# Minibinder design against a polymerase beta nucleotidyltransferase domain

The target is a bacterial polymerase beta nucleotidyltransferase domain-containing protein.

Target sequence: MRFLSTFEPITHLTLNTALKRGQRLQSFFRKQRVDLVFLHGSLAKDALKPLSDVDIAVLFTTDDYDYKKISEISSKLSKVLNREDIDLAILNHASPLLWMQILCNSKILYCRSQKALKQFRLRAIQKYLATKHLRDTFHHYMEESILRG

Starting binder sequence: DDVDSEDIEEVVKLLKQFADYLENHGVSIQIVLAFADLLKDYSPFKGDVKELRKLIERAKDPETKDEAEKEIIKLFRRVADRELARLEAKAQ

Modelled complex:
């Protein structure tokens, strides 16, 4: 049972609404030197639950960014999407698994160029394949540890 | 576009690595779809991407899954070999 009579309703955000409102941010992202912005998580599947964070990932053009820039982007997204619960992930030094997760399960909110997007896809697959044998080796040792233990 | 042409050499090298990967580790549909998304905007691969998407749909059916996955692996090897030969011919 929900207590709706004494609390402000949770702002509903659909994928289509997020994408439409995100179009207002093209010039802002370009000036912030951002290559790509993705919606991911439950919002990308158009299944955002009322208490779920709005998951957004950003790839900056270069590593020349700081917490002030990240905070400005988060604040702008919060205003445009009318949501206070933005979970902003920075892709520039993120794990290969996060890159692949974004590649497989996201929607594009901002794209500086098709070249940037193609390069992101290429790098995501490269990163994943380069580390796959290490992950397979780790799983093998885990199986041996379990059997012995 | 000339920029896309420069990227295609990297894509072909990655195709070879991915064909090797699939042959050694089998098919992960999520990763195969991600590779299809990479390839769809390059003209040499548009027909290959169409064939790949049909195989992916067949891989969802348990009765055809194993055969469809074998065909996906063969498709990536064929495309990788074709494009590597094309690059080697251009280098000569």
């Amino acid at each position: 049972m929900r207590f709706l009579s004494t609390f402000e309703p949770i702002t509903h955000l659909t994928l289509n609404t997020a994408l439409k409102r995100g179009q207002r941010l093209q010039s802002f992202f370009r000036k912030q030197r951002v290559d790509l912005v993705f919606l991911h998580g439950s919002l990308a599947k158009d299944a955002l639950k009322p208490l779920s964070d709005v998951d957004i990932a950003v790839l900056f053009t270069t590593d020349d960014y700081d917490y002030k820039k990240i905070s400005e982007i988060s604040s702008k997204l919060s205003k445009v999407l009318n949501r206070e619960d933005i979970d902003l992930a920075i892709l520039n030094h993120a794990s290969p698994l996060l890159w692949m997760q974004i590649l497989c399960n996201s929607k594009i909110l901002y794209c500086r160029s098709q070249k940037a997007l193609k390069q992101f896809r290429l790098r995501a697959i490269q990163k994943y394949l380069a580390t796959k044998h290490l992950r397979d080796t780790f799983h093998h040792y885990m199986e041996e540890s379990i059997l012995r233990g | 576009d000339d920029v896309d042409s420069e990227d295609i050499e990297e894509v072909v090298k990655l195709l070879k690595q991915f064909a090797d990967y699939l042959e050694n580790h089998g098919v992960s549909i999520q990763i195969v779809l991600a590779f299809a998304d990479l390839l769809k905007d390059y003209s040499p691969f548009k027909g290959d991407v169409k064939e790949l998407r049909k195989l992916i749909e067949r891989a969802k059916d348990p009765e055809t899954k194993d055969e469809a996955e074998k065909e996906i692996i063969k498709l990536f090897r064929r495309v990788a070999d074709r494009e590597l030969a094309r690059l080697e011919a251009k280098a000569q």

Every structure and binding outcome here is a computed prediction rather than a measurement.

## The faces of binder helices 1 and 2

The first candidate makes the binder swaps Val3→His and Phe35→Arg, and predicted affinity falls sharply from the baseline, which is the starting design. No reliable bound arrangement emerges. In the baseline, Val3 rests on target Lys115 from a loop, and Phe35 on target Ile125 from helix 2. Putting a charge against that hydrophobic side chain is a plausible cause, though neither swap is tested alone.

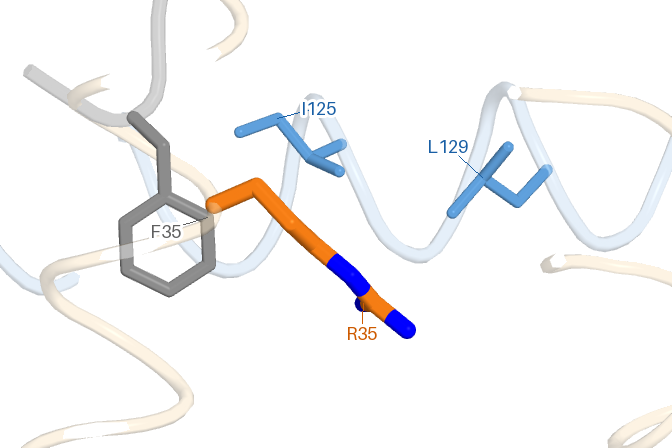
Phe35→Arg near target Ile125 and Leu129, with the old side chain gray, the new one orange and target residues blue. These views use one predicted model apiece and draw its polar contacts as dashes; only those that persist from model to model count as bonds in the text.

With Glu6→Asp and Gln30→Lys, predicted affinity improves over the baseline. Loop position 6 has no stable target contact in either form. On helix 2, Gln30 lies against target Cys104, whereas Lys30 hydrogen-bonds to target Asn105 and the Leu147 backbone, and packs against Leu147. Lysine's reach and terminal amine probably explain the gain. Binder Tyr21 also gains a hydrogen bond to target Glu143, while binder Asp37 loses its backbone bond to target Arg121. Both swaps enter the baseline.

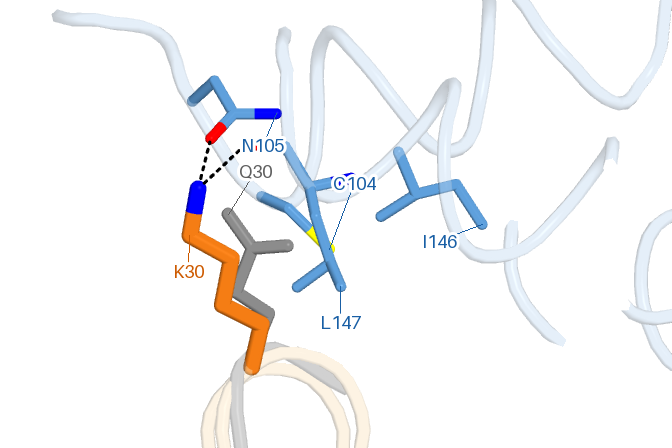
Gln30→Lys beside target Cys104, Asn105, Ile146 and Leu147.

Carrying Tyr21→Leu and Ala34→Gln, the binder is predicted to bind far more weakly than the baseline. Tyr21, on helix 1, hydrogen-bonds to target Tyr128 and Glu143 and lies against Tyr128, Leu129 and Arg135; leucine keeps only the Tyr128 packing. On helix 2, Gln34 adds target Cys104 to alanine's contact with Leu103. Lost tyrosine contacts, crowding by a polar glutamine, or both could be responsible.

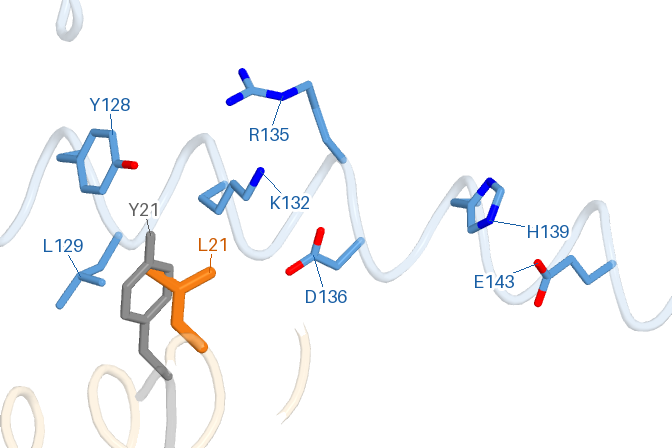
Tyr21→Leu among target Tyr128, Leu129, Arg135 and Glu143.

Built into the baseline, Leu14→Met and Gln17→Leu greatly loosen predicted binding, leaving no dependable model of the complex. Both sit on helix 1, where baseline Leu14 nestles against target Ile125, Gln126 and Leu129, and Gln17 only grazes Leu129. Offering this patch more hydrophobic surface does not appear to be enough.

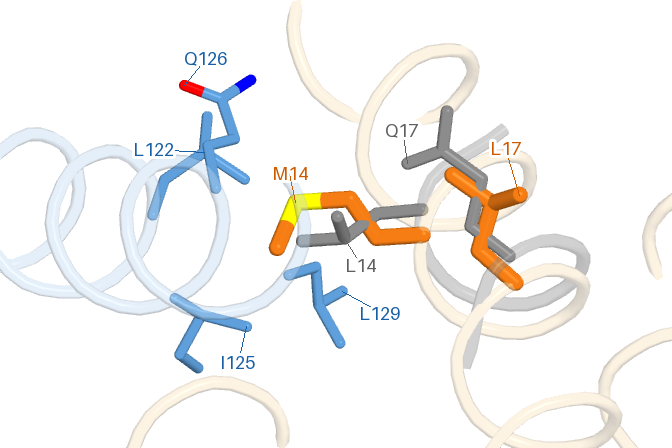
Leu14→Met and Gln17→Leu facing target Leu122, Ile125, Gln126 and Leu129.

## The target helix around Lys118, Arg121 and Leu122

Predicted affinity following Lys40→Glu and Tyr42→His decreases from the baseline. Lys40, on helix 2, sits near the like charge of target Arg121, so reversal looks attractive, but Glu40 finds no lasting partner. In the next loop, His42 gives up tyrosine's light touch on target Lys118. Binder Lys30 also loses its bond to the target Leu147 backbone, so the cost may lie partly elsewhere.

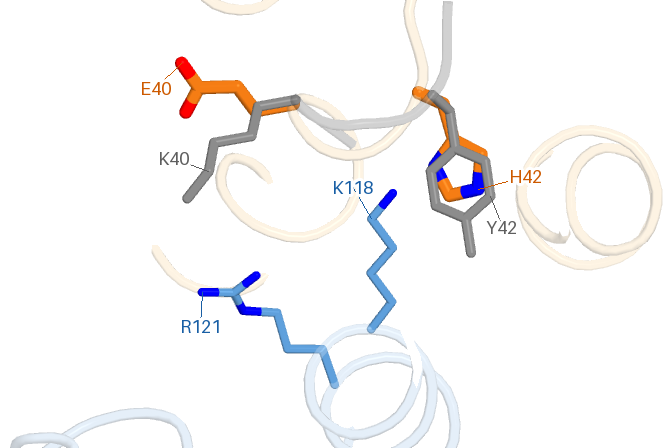
Lys40→Glu and Tyr42→His near target Lys118 and Arg121.

For Leu38→Gly with Lys40→Leu, predicted affinity drops far below the baseline, and the binder has no convincing placement. Baseline Leu38 fits against target Arg121, Leu122 and Ile125. Glycine removes that side chain and tends to destabilize helices, which likely outweighs any relief from removing the charge at binder position 40.

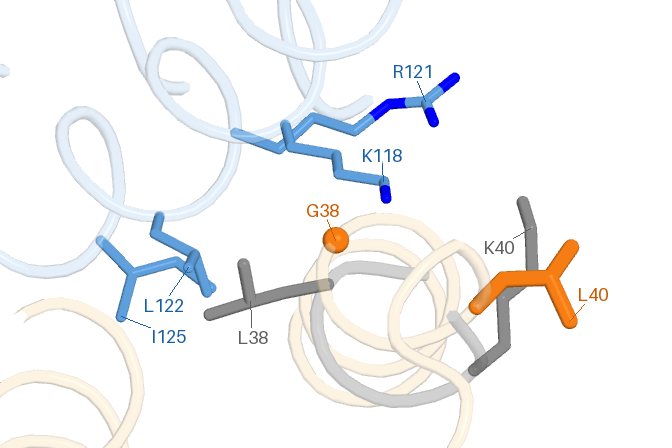
Leu38→Gly and Lys40→Leu opposite target Lys118, Arg121, Leu122 and Ile125.

With Leu14→Met and Asp41→Glu, the binder is impaired in predicted binding relative to the baseline. Met14 keeps leucine's partners and adds target Leu122. Glu41, at the end of helix 2, keeps aspartate's contacts with target Gln114 and Lys118 and adds a salt bridge to Arg121. These gains do not explain the decline, though binder His25 leaves target His139 and Lys30 again loses its backbone partner. Since Met14 docks here, the earlier collapse may have involved its companion, Leu17.

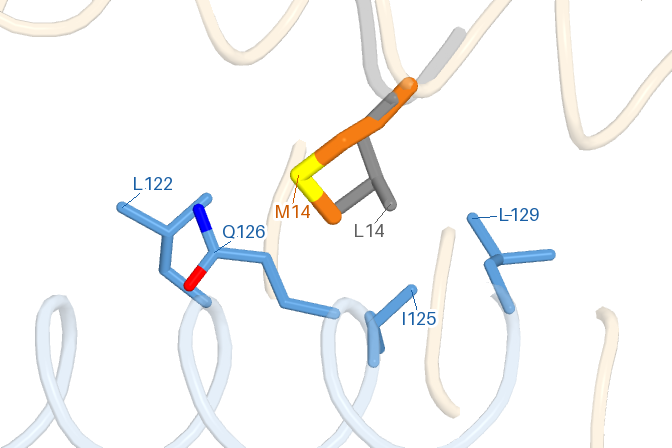
Leu14→Met against target Leu122, Ile125, Gln126 and Leu129.

## The connecting loop and the surrounding helices

Introducing Gln17→Lys and Ser28→Pro tightens predicted binding over the baseline. Lys17 brushes target Leu129 just as glutamine does. In the loop between helices 1 and 2, Ser28 skims target Glu143, while Pro28 settles on the ring of target Tyr128. Proline plausibly supplies both a nonpolar surface and a stiffer turn, although it is not tested alone. Binder Glu10 gains a hydrogen bond to target Gln126, binder Leu14 trades target Leu129 for Leu122, and binder Tyr21 loses its bond to target Glu143. Both swaps are carried forward.

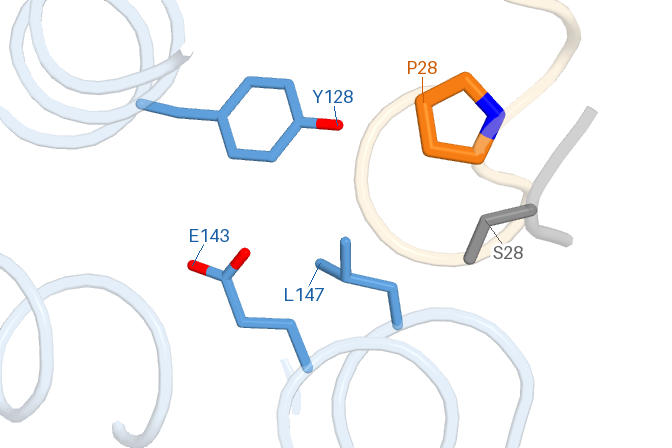
Ser28→Pro near target Tyr128, Glu143 and Leu147.

After Ser43→Lys and Glu57→Asp, predicted affinity stays about level with the baseline. Both positions belong to helix 3 and make no sustained target contact before or after, which fits the neutral result. The baseline stands.

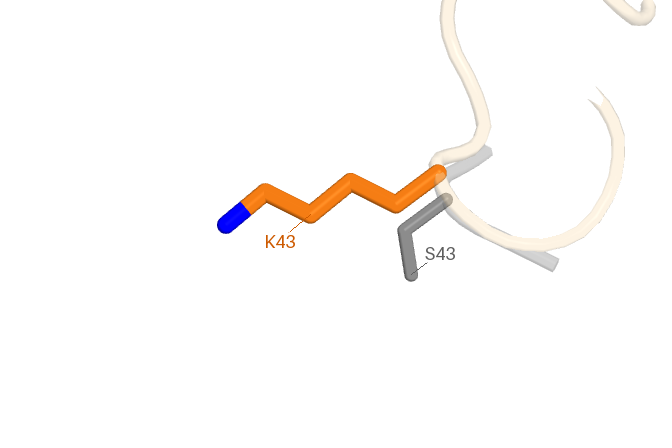
Ser43→Lys, with no target residue close enough to be drawn.

Glu10→Lys with Leu14→Ala leaves predicted affinity below the baseline. On helix 1, Glu10 forms a salt bridge with target Arg123, hydrogen-bonds to Gln126 and leans on Leu122; lysine barely reaches the latter two. Ala14 exchanges leucine's packing on target Leu122, Ile125 and Gln126 for glancing contact with Leu122 and Leu129. The binder shifts, probably because both charge pairing and hydrophobic bulk are gone.

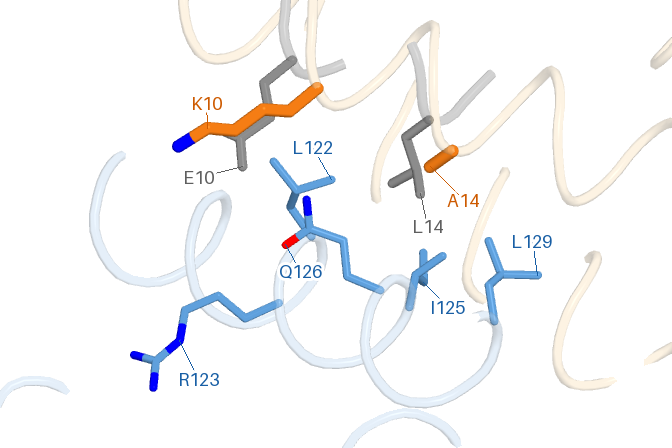
Glu10→Lys and Leu14→Ala facing target Leu122, Arg123, Ile125, Gln126 and Leu129.

Bearing Glu9→Lys and Pro28→His, the binder is severely impaired in predicted binding against the baseline. Position 9, on helix 1, has no steady partner either way. His28 loses proline's seat on target Tyr128 without a replacement, and binder Leu38 and Tyr42 come away from target Lys118. The loop swap is the more visible suspect, but the charge reversal could contribute indirectly.

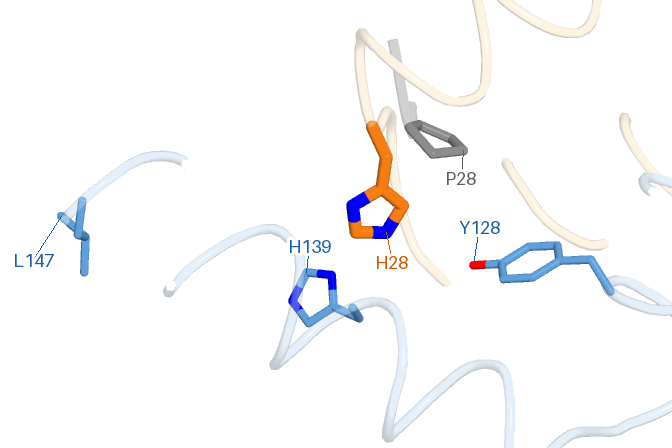
Pro28→His near target Tyr128, His139 and Leu147.

Pairing Pro28→His with Ile31→Val loosens predicted binding relative to the baseline. This time His28 lies against target Glu143, but it still misses Tyr128. On helix 2, Ile31 spans target Cys104, Tyr128 and Leu147, while the shorter valine keeps Tyr128 and otherwise meets Met100. Both swaps seem to thin the packing around this part of the target.

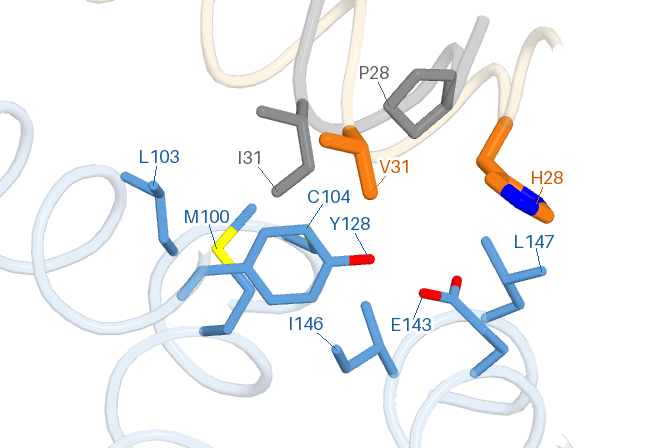
Pro28→His and Ile31→Val among target Met100, Cys104, Tyr128, Glu143 and Leu147.

Predicted affinity following Leu14→Glu and Ile31→Val decreases from the baseline. Glu14 retains only target Gln126, abandoning Leu122 and Ile125, as might be expected of a carboxylate facing hydrocarbon. Val31 holds target Tyr128 and Leu147 but again misses Cys104, and binder Pro28 slips off Tyr128. Either swap could account for the loss.

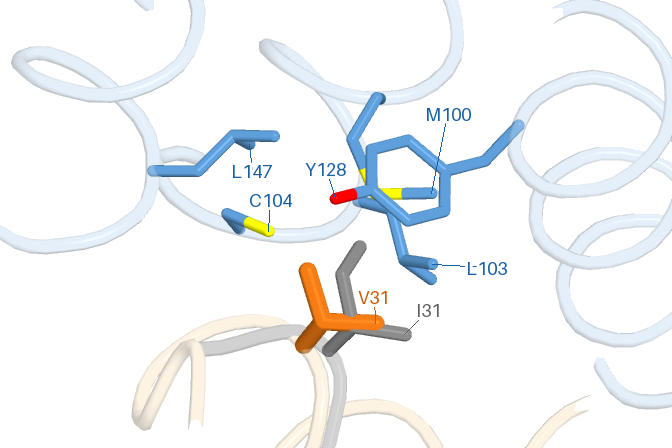
Ile31→Val beside target Leu103, Cys104, Tyr128 and Leu147.

## Along helix 1 and across to helix 2

With Glu10→Lys and Val11→Ile, predicted affinity is diminished versus the baseline. Lys10 still rests on target Leu122 but loses the Arg123 salt bridge and Gln126 hydrogen bond. Ile11, like valine, scarcely meets Leu122. Binder Leu14 also moves off target Leu122 and Ile125 toward Leu129. Both Lys10 candidates lose ground, consistent with a preference for an acid beside target Arg123.

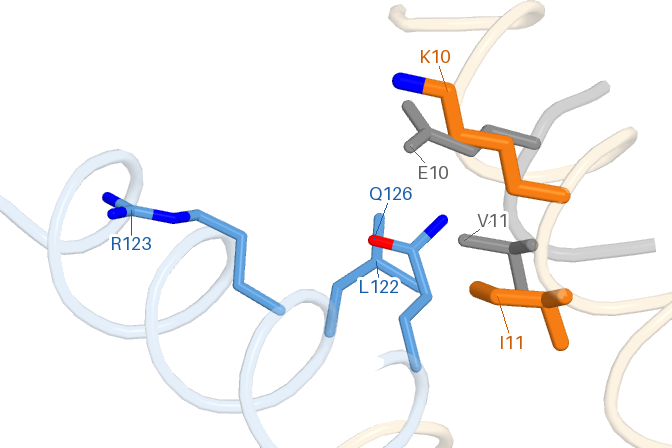
Glu10→Lys and Val11→Ile near target Leu122, Arg123 and Gln126.

Carrying Tyr21→Met and Asp41→Ser, the binder is essentially unchanged in predicted binding, and the baseline is kept. Met21 rests on target Arg135, giving up tyrosine's hydrogen bonds to Tyr128 and Arg135 and its packing on Tyr128 and Leu129. Ser41 stays against target Lys118. The binder repositions, bringing its Lys17, Phe18 and Leu22 onto target Leu129, Ile125 and Leu147, respectively. These contacts may compensate, so tyrosine's hydrogen bonds appear dispensable in this arrangement.

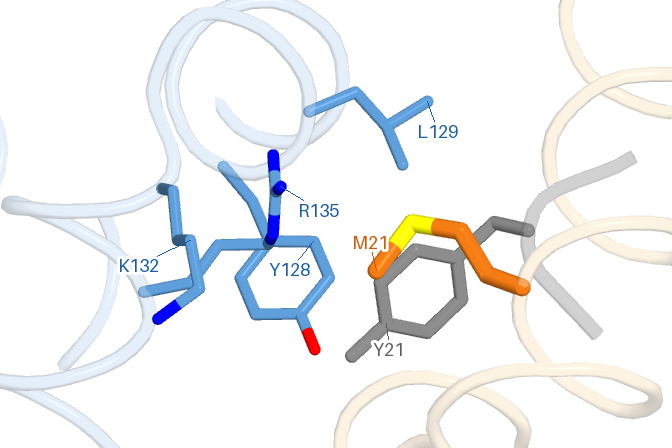
Tyr21→Met among target Tyr128, Leu129, Lys132 and Arg135.

Added to the baseline, Val11→Ile and Lys30→Arg weaken predicted binding. Ile11 remains marginal against target Leu122. Arg30 keeps the hydrogen bond to target Asn105, but packs against Asn105 and Met142 instead of Cys104 and Leu147. Binder Pro28 also leaves target Tyr128. The broad guanidinium group may fit less well than lysine's amine, though Ile11 appears in another weaker candidate and cannot be cleared.

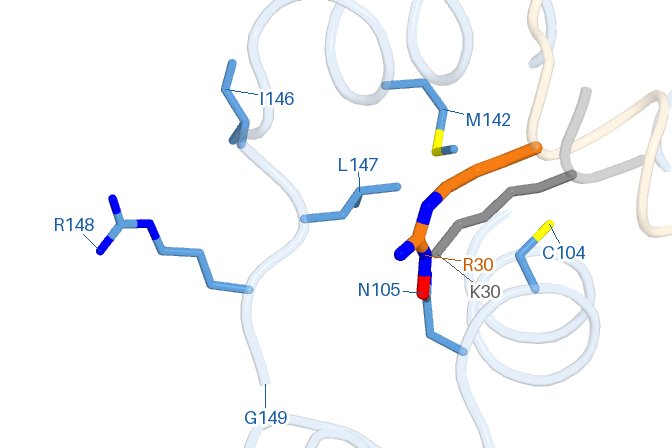
Lys30→Arg beside target Cys104, Asn105, Met142 and Leu147.

Predicted affinity following Val3→Asn and Tyr21→Trp falls steeply from the baseline. Position 3 merely trades a faint contact with target Lys118 for one with Lys115. Trp21 covers target Tyr128, Leu129 and Arg135 without tyrosine's hydrogen bonds, while binder Pro28 and Lys30 lose their packing on target Tyr128 and Cys104. Because methionine manages without those bonds, disruption by the bulky ring is a likelier explanation, though a role for Asn3 remains possible.

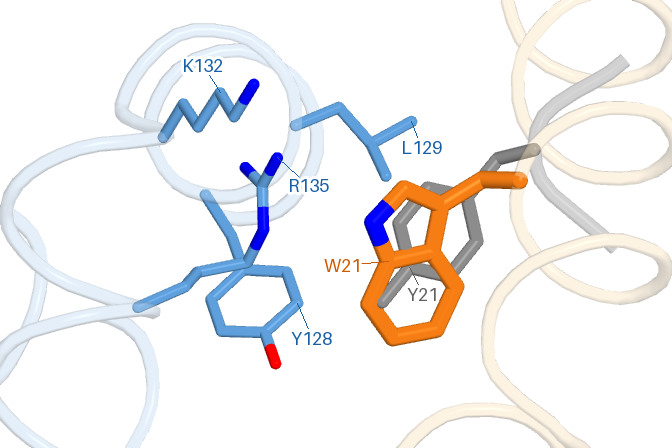
Tyr21→Trp against target Tyr128, Leu129, Lys132 and Arg135.

## The interface as a whole

The best design overall carries Glu6→Asp, Gln17→Lys, Ser28→Pro and Gln30→Lys. It is predicted to bind better than the starting design, with a confidently modelled interface.

Final binder sequence: DDVDSDDIEEVVKLLKKFADYLENHGVPIKIVLAFADLLKDYSPFKGDVKELRKLIERAKDPETKDEAEKEIIKLFRRVADRELARLEAKAQ

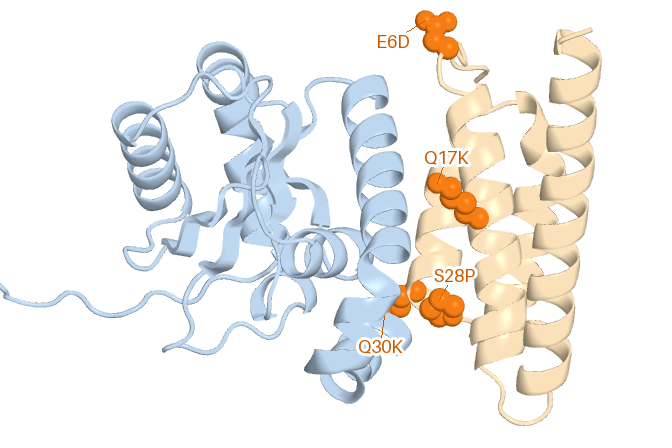
The final complex, with the target pale blue, the binder pale orange and side chains that differ from the start as orange spheres.

The predictions favor a hydrophobic center, with binder Leu14, Phe18, Phe35 and Leu38 covering the target helix around Leu122, Ile125 and Leu129. Candidates that shrink these side chains or give them a charge fare worse, as do both with methionine at 14. Because swaps come in pairs, each preference for a single position is an inference.

Around target Cys104, Tyr128 and Leu147, the models favor proline at binder position 28, isoleucine at 31, a small alanine at 34 and lysine at 30, which reaches target Asn105. Tyrosine suits binder position 21, and methionine is tolerated alongside Ser41 in a shifted arrangement. Candidates with Leu21, Trp21, His28, Val31, Gln34 or Arg30 all have weaker predicted binding.

Toward the binder's N terminus, the predictions favor an acidic Glu10 facing target Arg123 and Gln126, with lysine best avoided there. Near target Arg121, neither removing the nearby positive charge nor adding a salt bridge is enough to improve a candidate, and the swaps on helix 3 make little difference. The favored binder keeps its hydrophobic center intact and fits closely around target Tyr128 and Leu147.